The target is a DNA N-6-adenine-methyltransferase from Bacillota.

Target sequence: MQALFSSEKMNWETPQMLFKKLDNIFKFEIDVAADENNKKCKKYYGLKEDGLNQTWKTEQGGAVWCNPPYGRDIRKWAEKAYKESKLHNTTIVMLIPSRTDTQYFHDYIYNKAKLFFIRGRLKFINEKKQEEHSAPFPSMIVIYNSKGENLEAINER

Starting minibinder sequence: QKDIDVDEEIIKFVEDFVNNEKYLKKIEKDYPELAKYLKEAYKLDLTKEEKREIAYYFLDMPGSAWRDKYAEKLKKYLEKLLEEHKKKQ

This is the structural model for those sequences.
């Protein structure tokens, strides 16, 4: 799959390249919304575990990675991240749409996390042209309990 | 802009996506029944609320670790939707 995306691979590999850049900064220990084939961390919560019902706490000072479903359930994931960050003082990093007009953004994200907005739009369903066939929204990185990490390199190529 | 529907962009995105033959074929490759039901559903006179429901199910699929689960959920919703529209005729 990933090897099929040459220069347009930037659009599909942006999540993977993005993850690697963020991992260098945050040292992710847990991927809370994954499965065996797409997990970004050795420790992950898949469908069986259900990350919404798990503890999001790290043992080595690293962070939690959360790239949840973007539809109906996204508000549950934002709520969980907010509450777990407060309960455990864990750094939690989410990749989600920049839908700043939604109730869940104002309830769980705005003035509750550090935000970093990704330039351009992530591709979805193996599409080559990002600008024409991108997700219907731009993406942001949401950081609960940020320690002042520098994310400027994320929007660099 | 008091009456802006915050979901209008995602509703339009999914409608445009399904009506584009190239994009629908990408779904068909992995989920042939889903692609068929999406094509059939958008031939109906769908209400805005019905389009909203489809769009939210659709957005659970792309980029999700659990694509197969959400594809099945969307397919089941579309089956129900198509059946309901048959009864109205």
């Amino acid at each position: 799959m990933q090897a099929l995306f040459s220069s347009e691979k930037m659009n599909w590999e942006t999540p993977q390249m993005l993850f690697k850049k963020l991992d260098n900064i945050f040292k992710f220990e847990i991927d809370v919304a994954a499965d065996e084939n797409n997990k970004k961390c050795k420790k992950y919560y898949g469908l069986k575990e259900d990350g919404l019902n798990q503890t999001w706490k790290t043992e080595q000072g690293g962070a939690v990675w959360c790239n949840p479903p973007y539809g109906r359930d996204i508000r549950k994931w934002a709520e969980k991240a907010y509450k777990e960050s407060k309960l455990h003082n864990t750094t939690i990093v989410m990749l989600i749409p920049s839908r700043t007009d939604t109730q869940y953004f104002h309830d769980y994200i705005y003035n509750k996390a550090k935000l970093f907005f990704i330039r351009g739009r992530l591709k979805f369903i193996n599409e080559k042209k990002q600008e024409e066939h991108s997700a219907p929204f731009p993406s942001m990185i949401v950081i609960y309990n940020s320690k002042g990490e520098n994310l400027e390199a994320i929007n660099e190529r | 802009q008091k009456d802006i529907d915050v979901d209008e962009e995602i509703i339009k995105f999914v409608e445009d996506f399904v009506n584009n033959e190239k994009y629908l074929k990408k779904i068909e490759k992995d989920y042939p029944e889903l692609a068929k039901y999406l094509k059939e559903a958008y031939k109906l006179d769908l209400t805005k609320e019905e389009k909203r429901e489809i769009a939210y199910y659709f957005l659970d699929m792309p980029g999700s670790a659990w694509r197969d689960k959400y594809a099945e959920k969307l397919k089941k919703y579309l089956e129900k939707l198509l059946e309901e529209h048959k009864k109205k005729q």

Every structure and binding outcome here is a computer prediction rather than a measurement.

We begin with Tyr23→Glu, Leu59→Ser and Gly63→Asn in the binder. Tyr23 packs against and hydrogen-bonds to target His133, Leu59 rests on target Phe137, and Gly63 grazes target Asn67. Predicted binding by this variant trails that of the baseline, our starting design. No reliable pose emerges, so we can only suspect that polar replacements give up useful packing on aromatic rings.

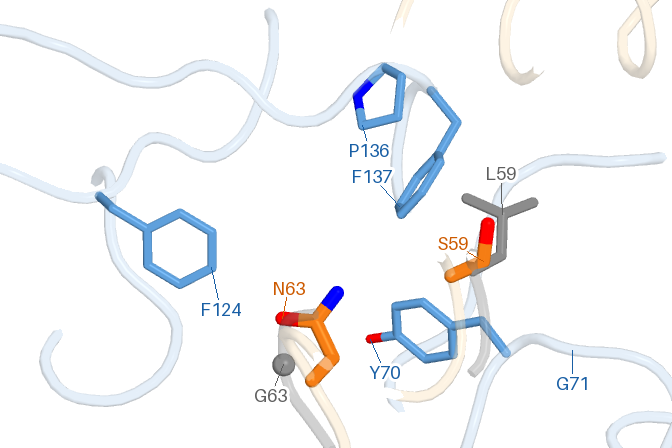
Gly63→Asn and Leu59→Ser near target Tyr70, Phe124 and Phe137, with old side chains gray, new ones orange and target residues blue. Dashes in these pictures mark polar contacts in a single prediction; the discussion ignores those that don't recur across predictions.

Next come Val6→Thr and Glu53→Pro. Val6 has no steady partner, while Glu53 forms a salt bridge with target Arg72. Carrying both changes, the binder is predicted to interact more weakly than the baseline. Its placement is uncertain, but proline cannot make that bridge and may disturb the helix it sits in.

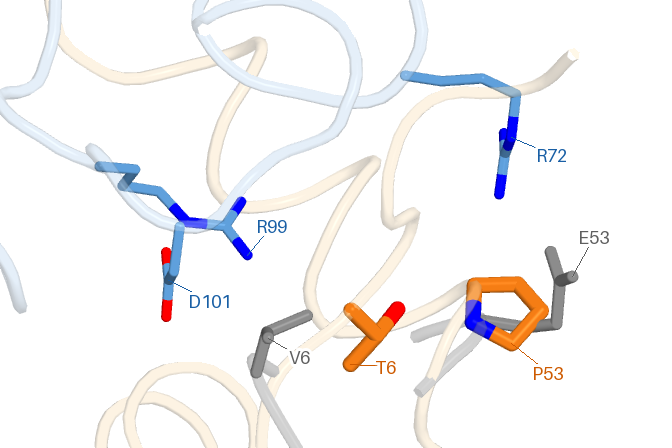
Val6→Thr and Glu53→Pro, laid onto the earlier pose, with target Arg72, Arg99 and Asp101.

Now take Tyr57→Trp and Ala65→Leu, whose original side chains touch target Arg72 and Ala34, respectively. In this variant, predicted recognition of the target is poorer than in the baseline. Both replacements are bulkier and might crowd the interface, though without a dependable pose that is a guess.

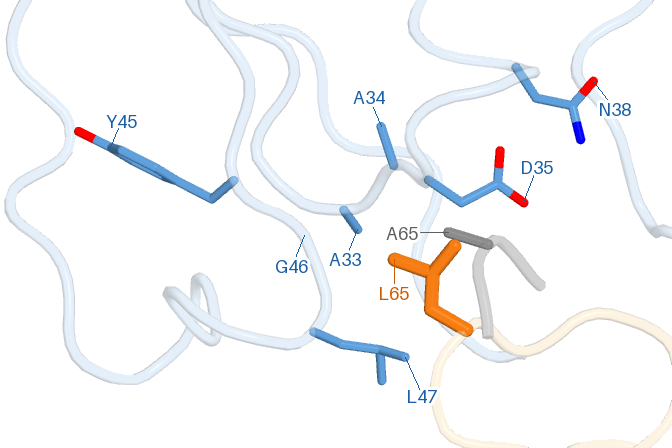
Ala65→Leu near target Ala33, Ala34 and Asn38.

The next design combines Glu9→Leu, Phe13→Ile and Tyr23→Phe. Glu9 pairs with target Arg121, Phe13 lies against target Phe124 and Pro136, and Tyr23 engages target His133. Predicted binding falls far behind the baseline, again with no trustworthy pose. A charge, a ring and a hydroxyl disappear together, and we cannot tell which matters most.

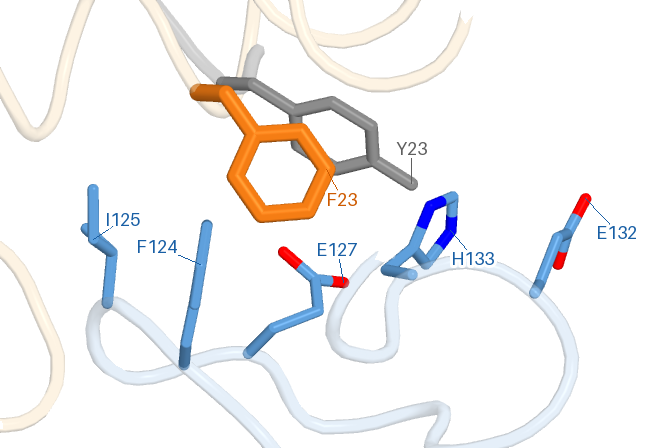
Tyr23→Phe, laid onto the earlier pose, near target Phe124 and His133.

Consider Pro62→Tyr alone, in a binder loop where the proline touches target Phe124. With this change, the binder forms a much stronger predicted interaction than the baseline. The pose shifts, Tyr62 reaches target Tyr70, Phe124, Pro136 and Phe137, and binder Ser64 meets target Pro69. A large ring probably fills this hydrophobic patch more fully than proline can. This design becomes the baseline.

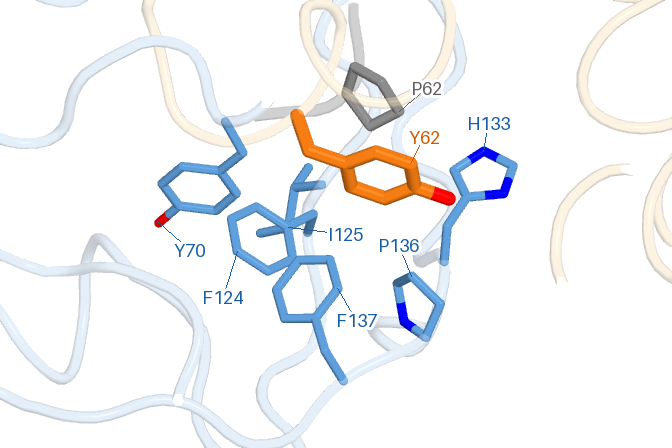
Pro62→Tyr among target Tyr70, Phe124, Pro136 and Phe137.

To that we add Phe13→Tyr and Asp30→Gln. Phe13 now rests on target Pro136, and Asp30 hydrogen-bonds to target Asn126. Predicted recognition improves over the baseline. Both contacts survive, Gln30 also touches target Lys128, and binder Asp3 engages target Arg75, Thr102 and Gln103. The gain may come partly from that distant contact, and neither change can take sole credit. Both are carried forward.

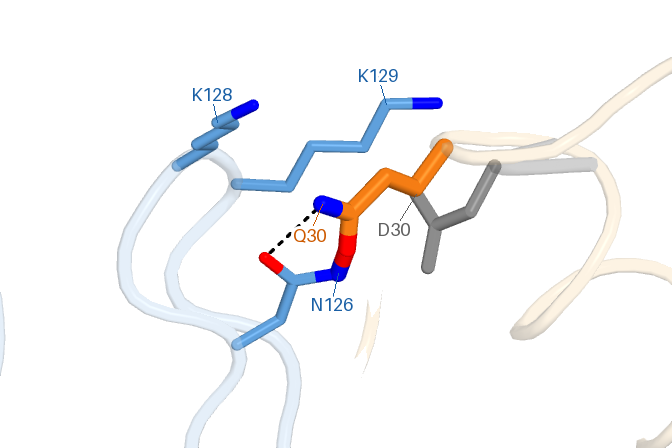
Asp30→Gln beside target Asn126, Lys128 and Lys129.

Next are Tyr56→Asp and Trp66→Arg. Tyr56 lies across target Gly71 and Arg72. Trp66 nestles among target Ala33, Ala34, Gly46, Leu47, Pro69 and Trp77, hydrogen-bonding to the Ala34 backbone. Predicted binding by this variant trails the baseline by a wide margin. Asp56 gains a salt bridge to target Arg72 but leaves Gly71. Arg66 bonds to the backbone of target Ala34 and Tyr45 but covers less of the pocket, and binder Asp3 loses its hold. The new polar contacts apparently do not repay the lost packing.

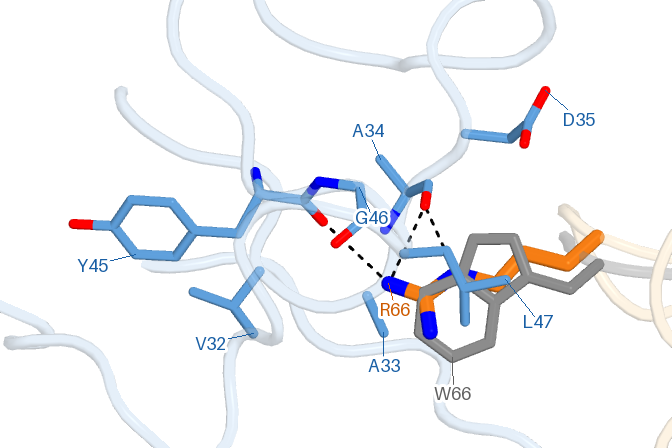
Trp66→Arg with target Ala33, Ala34, Tyr45 and Leu47.

What about Tyr56→Asp by itself, replacing just the ring over target Gly71 and Arg72? The binder's predicted interaction is weaker than the baseline's. Asp56 again pairs with target Arg72 and leaves Gly71, while binder Asp3 loses contacts with target Thr102, Gln103 and Tyr104. A ring lying along the arginine seems worth more than an exposed charge pair, which must compete with water.

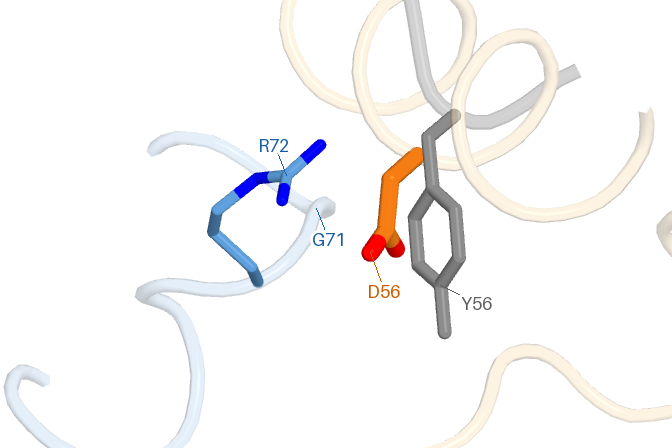
Tyr56→Asp beside target Gly71 and Arg72.

Now Tyr56→Asp comes with Tyr23→Lys and Arg67→His. Tyr56 covers the same site, Tyr23 has no steady partner in this baseline, and Arg67 brushes target Ile125 and Asn126. Predicted recognition is poorer than in the baseline. The pose shifts, Asp56 makes the salt bridge without the packing, and neither Lys23 nor His67 finds a lasting contact. Losing the ring at 56 is again a plausible cause.

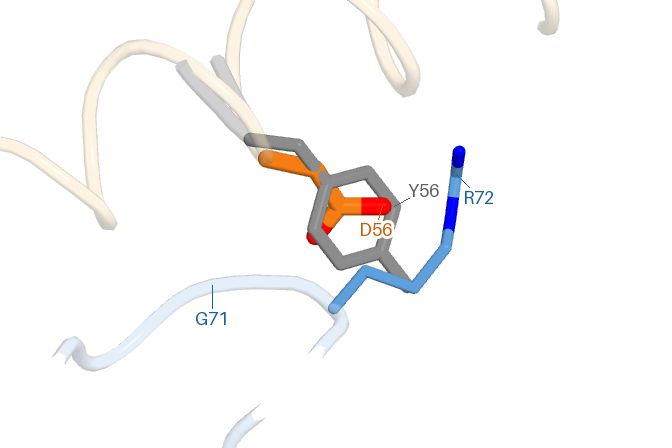
Tyr56→Asp with target Gly71 and Arg72.

We turn to Ile4→Asp and Trp66→Arg. Ile4 has no stable contact, while Trp66 occupies the pocket by target Leu47 and Trp77. Predicted binding by this variant lags behind the baseline. In a shifted pose, Asp4 finds no partner. Arg66 bonds to the backbone of target Ala34, Tyr45 and Gly46 but loses Pro69, so reduced packing may contribute.

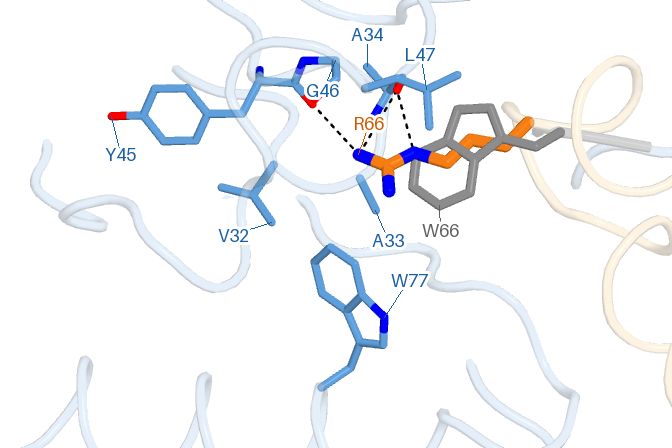
Trp66→Arg near target Ala34, Tyr45, Gly46 and Trp77.

The following pair is Phe58→Tyr and Trp66→Leu. Phe58 has no regular contact with the target, and Trp66 sits in its usual pocket. Carrying these, the binder forms a far weaker predicted interaction than the baseline. Tyr58 only skims target His133. Leu66 touches just target Ala34 and Gly46 and has no side-chain donor for the backbone hydrogen bond, suggesting that hydrophobicity alone is insufficient here.

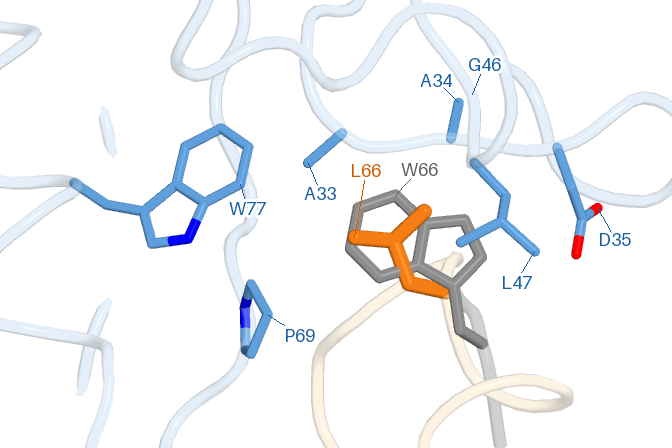
Trp66→Leu with target Ala34, Gly46, Leu47 and Trp77.

Near the binder's N-terminus, we have Asp3→Leu and Ile4→Asp. Asp3 pairs with target Arg75 and bonds to the backbone of target Gln103 and Tyr104, while Ile4 remains unengaged. In this variant, predicted recognition is improved over the baseline. Asp4 takes over those interactions, and Leu3 lightly touches the target nearby. Binder Asp7 also meets target Arg99, and binder Ile10 meets target Pro136 and Phe137. Since Asp4 found no partner while Asp3 was present, moving the acid, rather than adding one, may be what helps. This is the new baseline.

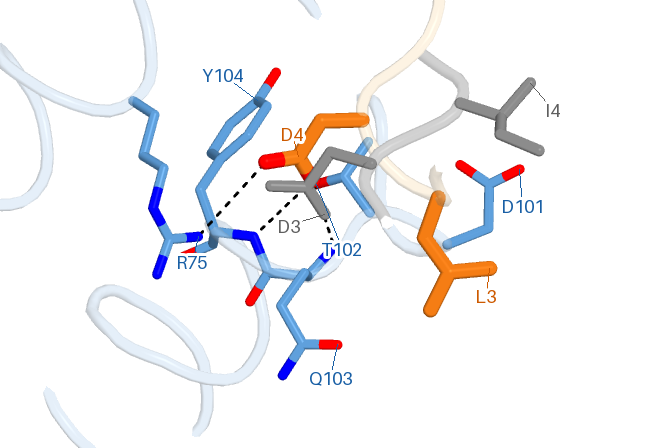
Asp3→Leu and Ile4→Asp near target Arg75, Gln103 and Tyr104.

Next we try Gly63→Leu and Trp66→Tyr. Gly63 grazes target Asn67, Pro68 and Tyr70, and Trp66 still fills the pocket beside target Ala34. Predicted binding falls far short of the baseline. Leu63 reaches target Phe124 and Phe137, while Tyr66 keeps target Gly46, Leu47 and Trp77 but trades the Ala34 hydrogen bond for one to Gly51. The pose shifts and binder Asp4 loses target Arg75 and Gln103, so the altered loop may displace the binder from a distant anchor.

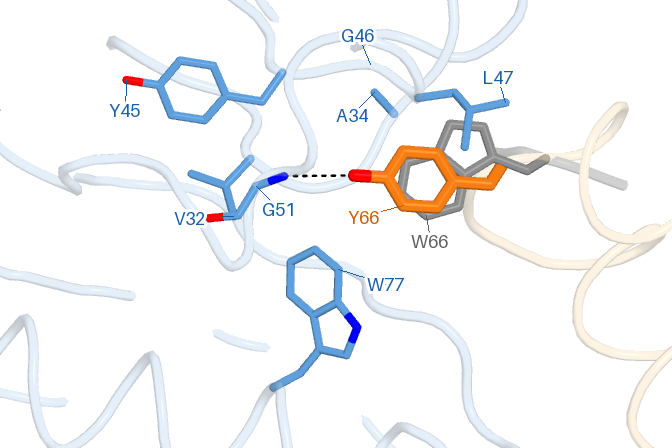
Trp66→Tyr with target Gly46, Leu47, Gly51 and Trp77.

Here is Trp66→Arg alone, replacing the ring that spans the pocket from target Ala33 to Trp77. The binder's predicted interaction is weaker than that of the baseline. Arg66 retains target Ala33, Ala34 and Leu47, including the Ala34 hydrogen bond, but loses Gly46, Pro69 and Trp77. The contacts gained by binder Asp7 and Ile10 also vanish. In these surroundings, arginine seems an incomplete substitute for the ring.

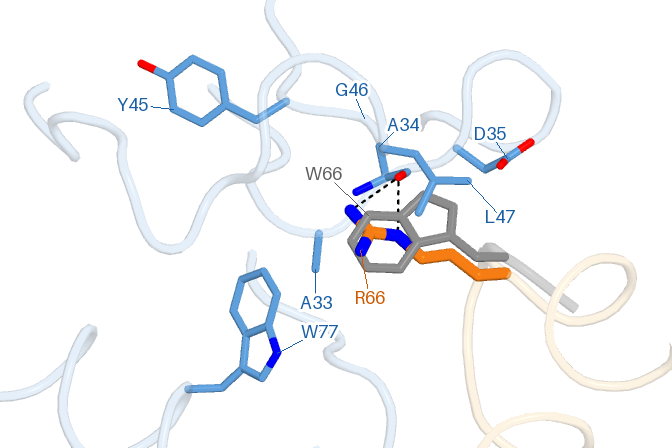
Trp66→Arg near target Ala33, Ala34, Leu47 and Trp77.

Now consider Ile10→Leu and Lys26→Tyr. Ile10 sits against target Pro136 and Phe137, and Lys26 has no consistent partner. Predicted recognition is poorer than in the baseline. Tyr26 gains target Glu132 and His133, but Leu10 leaves its patch and only brushes target Arg99, which binder Asp7 releases. Those losses may outweigh the new contacts.

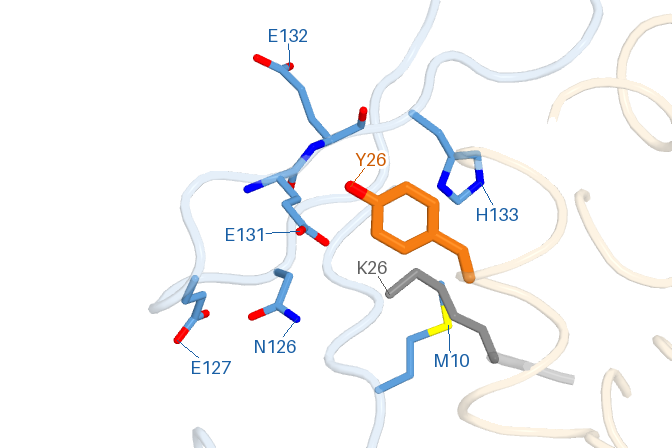
Lys26→Tyr near target Glu132 and His133.

Then come Gln30→Glu and Tyr62→Trp. Gln30 now just grazes target Glu8, while Tyr62 contacts target Phe124, Ala135, Pro136 and Phe137. Predicted binding by this variant resembles that of the baseline. Glu30 touches target Met10, and Trp62 keeps the patch and adds target Trp12, though binder Ile10 loses target Phe137. The site appears to accept either large ring, and the baseline stays.

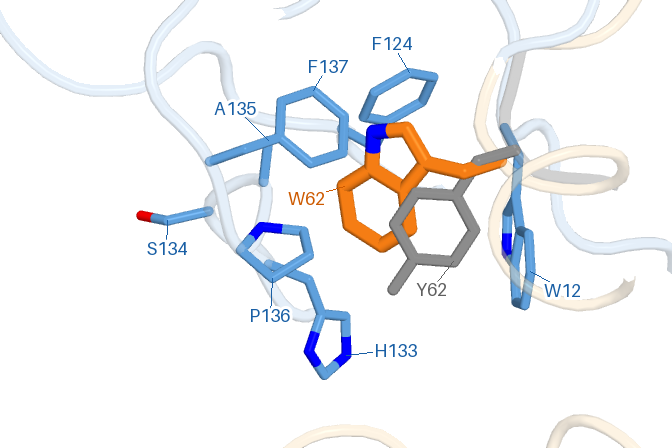
Tyr62→Trp among target Trp12, Phe124, Pro136 and Phe137.

The next design joins Trp66→Arg, Arg67→His and Lys69→His. Trp66 holds its pocket, Arg67 touches target Asn11, and Lys69 rests on target Leu47. Carrying all three, the binder forms a stronger predicted interaction than the baseline. Arg66 bonds to the backbone of target Ala34, Tyr45 and Gly46, His67 lies against target Trp12, and His69 keeps target Leu47. Arg66 alone lowered predicted binding, and it made these same bonds in an earlier design that lost ground, so they cannot explain the gain by themselves. The histidines probably supply a better setting, perhaps by removing neighboring positive charges or by engaging target Trp12. All three changes enter the baseline.

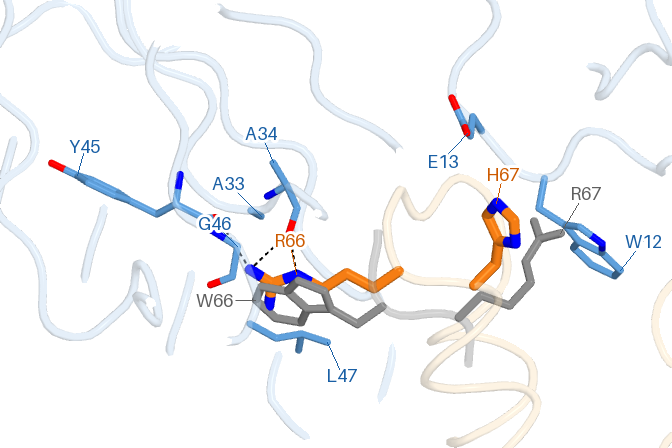
Trp66→Arg and Arg67→His with target Trp12, Ala34, Tyr45 and Gly46.

We follow with Asp4→Val and Tyr56→Glu. Asp4 holds target Arg75, Gln103 and Tyr104, and Tyr56 covers target Gly71 and Arg72. In this variant, predicted recognition is poorer than in the baseline. Val4 merely skims target Asp101, while Glu56 touches target Arg72 and bonds to its backbone but leaves Gly71. Losing the acidic anchor and losing the ring could each contribute.

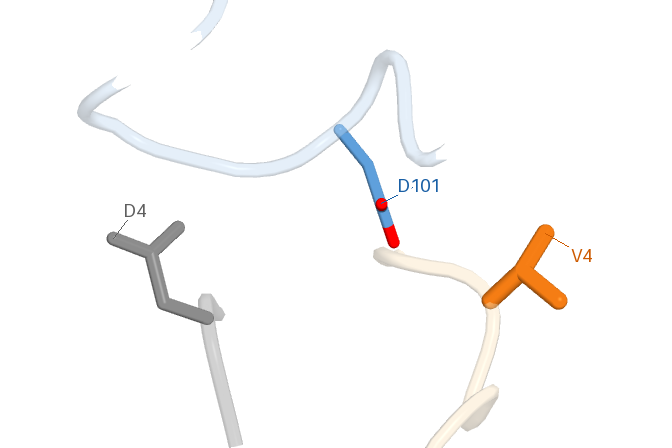
Asp4→Val near target Asp101, with the old binder laid onto the new pose.

The best design overall therefore carries Asp3→Leu, Ile4→Asp, Phe13→Tyr, Asp30→Gln, Pro62→Tyr, Trp66→Arg, Arg67→His and Lys69→His. It has a confidently modelled interface and far better predicted binding than the start.

Final sequence: QKLDDVDEEIIKYVEDFVNNEKYLKKIEKQYPELAKYLKEAYKLDLTKEEKREIAYYFLDMYGSARHDHYAEKLKKYLEKLLEEHKKKQ

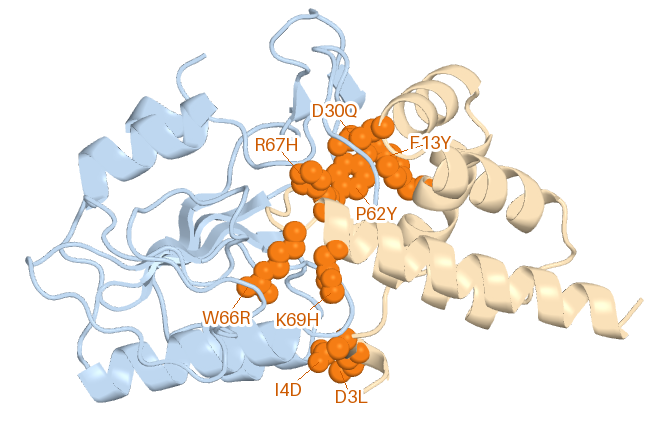
The final complex, with the target pale blue, the binder pale orange and side chains that differ from the start as orange spheres.

So what does this target want? The predictions most clearly favor a large aromatic at binder position 62, against target Phe124, Pro136 and Phe137. They also favor tyrosine at 56 over target Gly71 and Arg72, and an aspartate at 4, with leucine at 3, to meet target Arg75 and the Gln103 and Tyr104 backbone. Position 66 appears to need both packing and a hydrogen bond to the target Ala34 backbone. Tryptophan supplies these, while arginine comes out ahead only alongside histidines at 67 and 69.

Supporting contacts, not tested individually, include binder Glu53 with target Arg72, binder Tyr13 with target Pro136, and binder Leu59 with target Phe137. Target Trp12 is surrounded by binder Ile27, Gln30, Tyr31, Met61, Tyr62 and His67, and bonds to the backbone of binder Gly63 and Ser64.

The predictions discourage an acid at 56 and arginine at 66 on its own. Less certainly, because other changes came with them, they discourage leucine or tyrosine at 66, valine at 4, proline at 53, and anything bulkier than glycine at 63.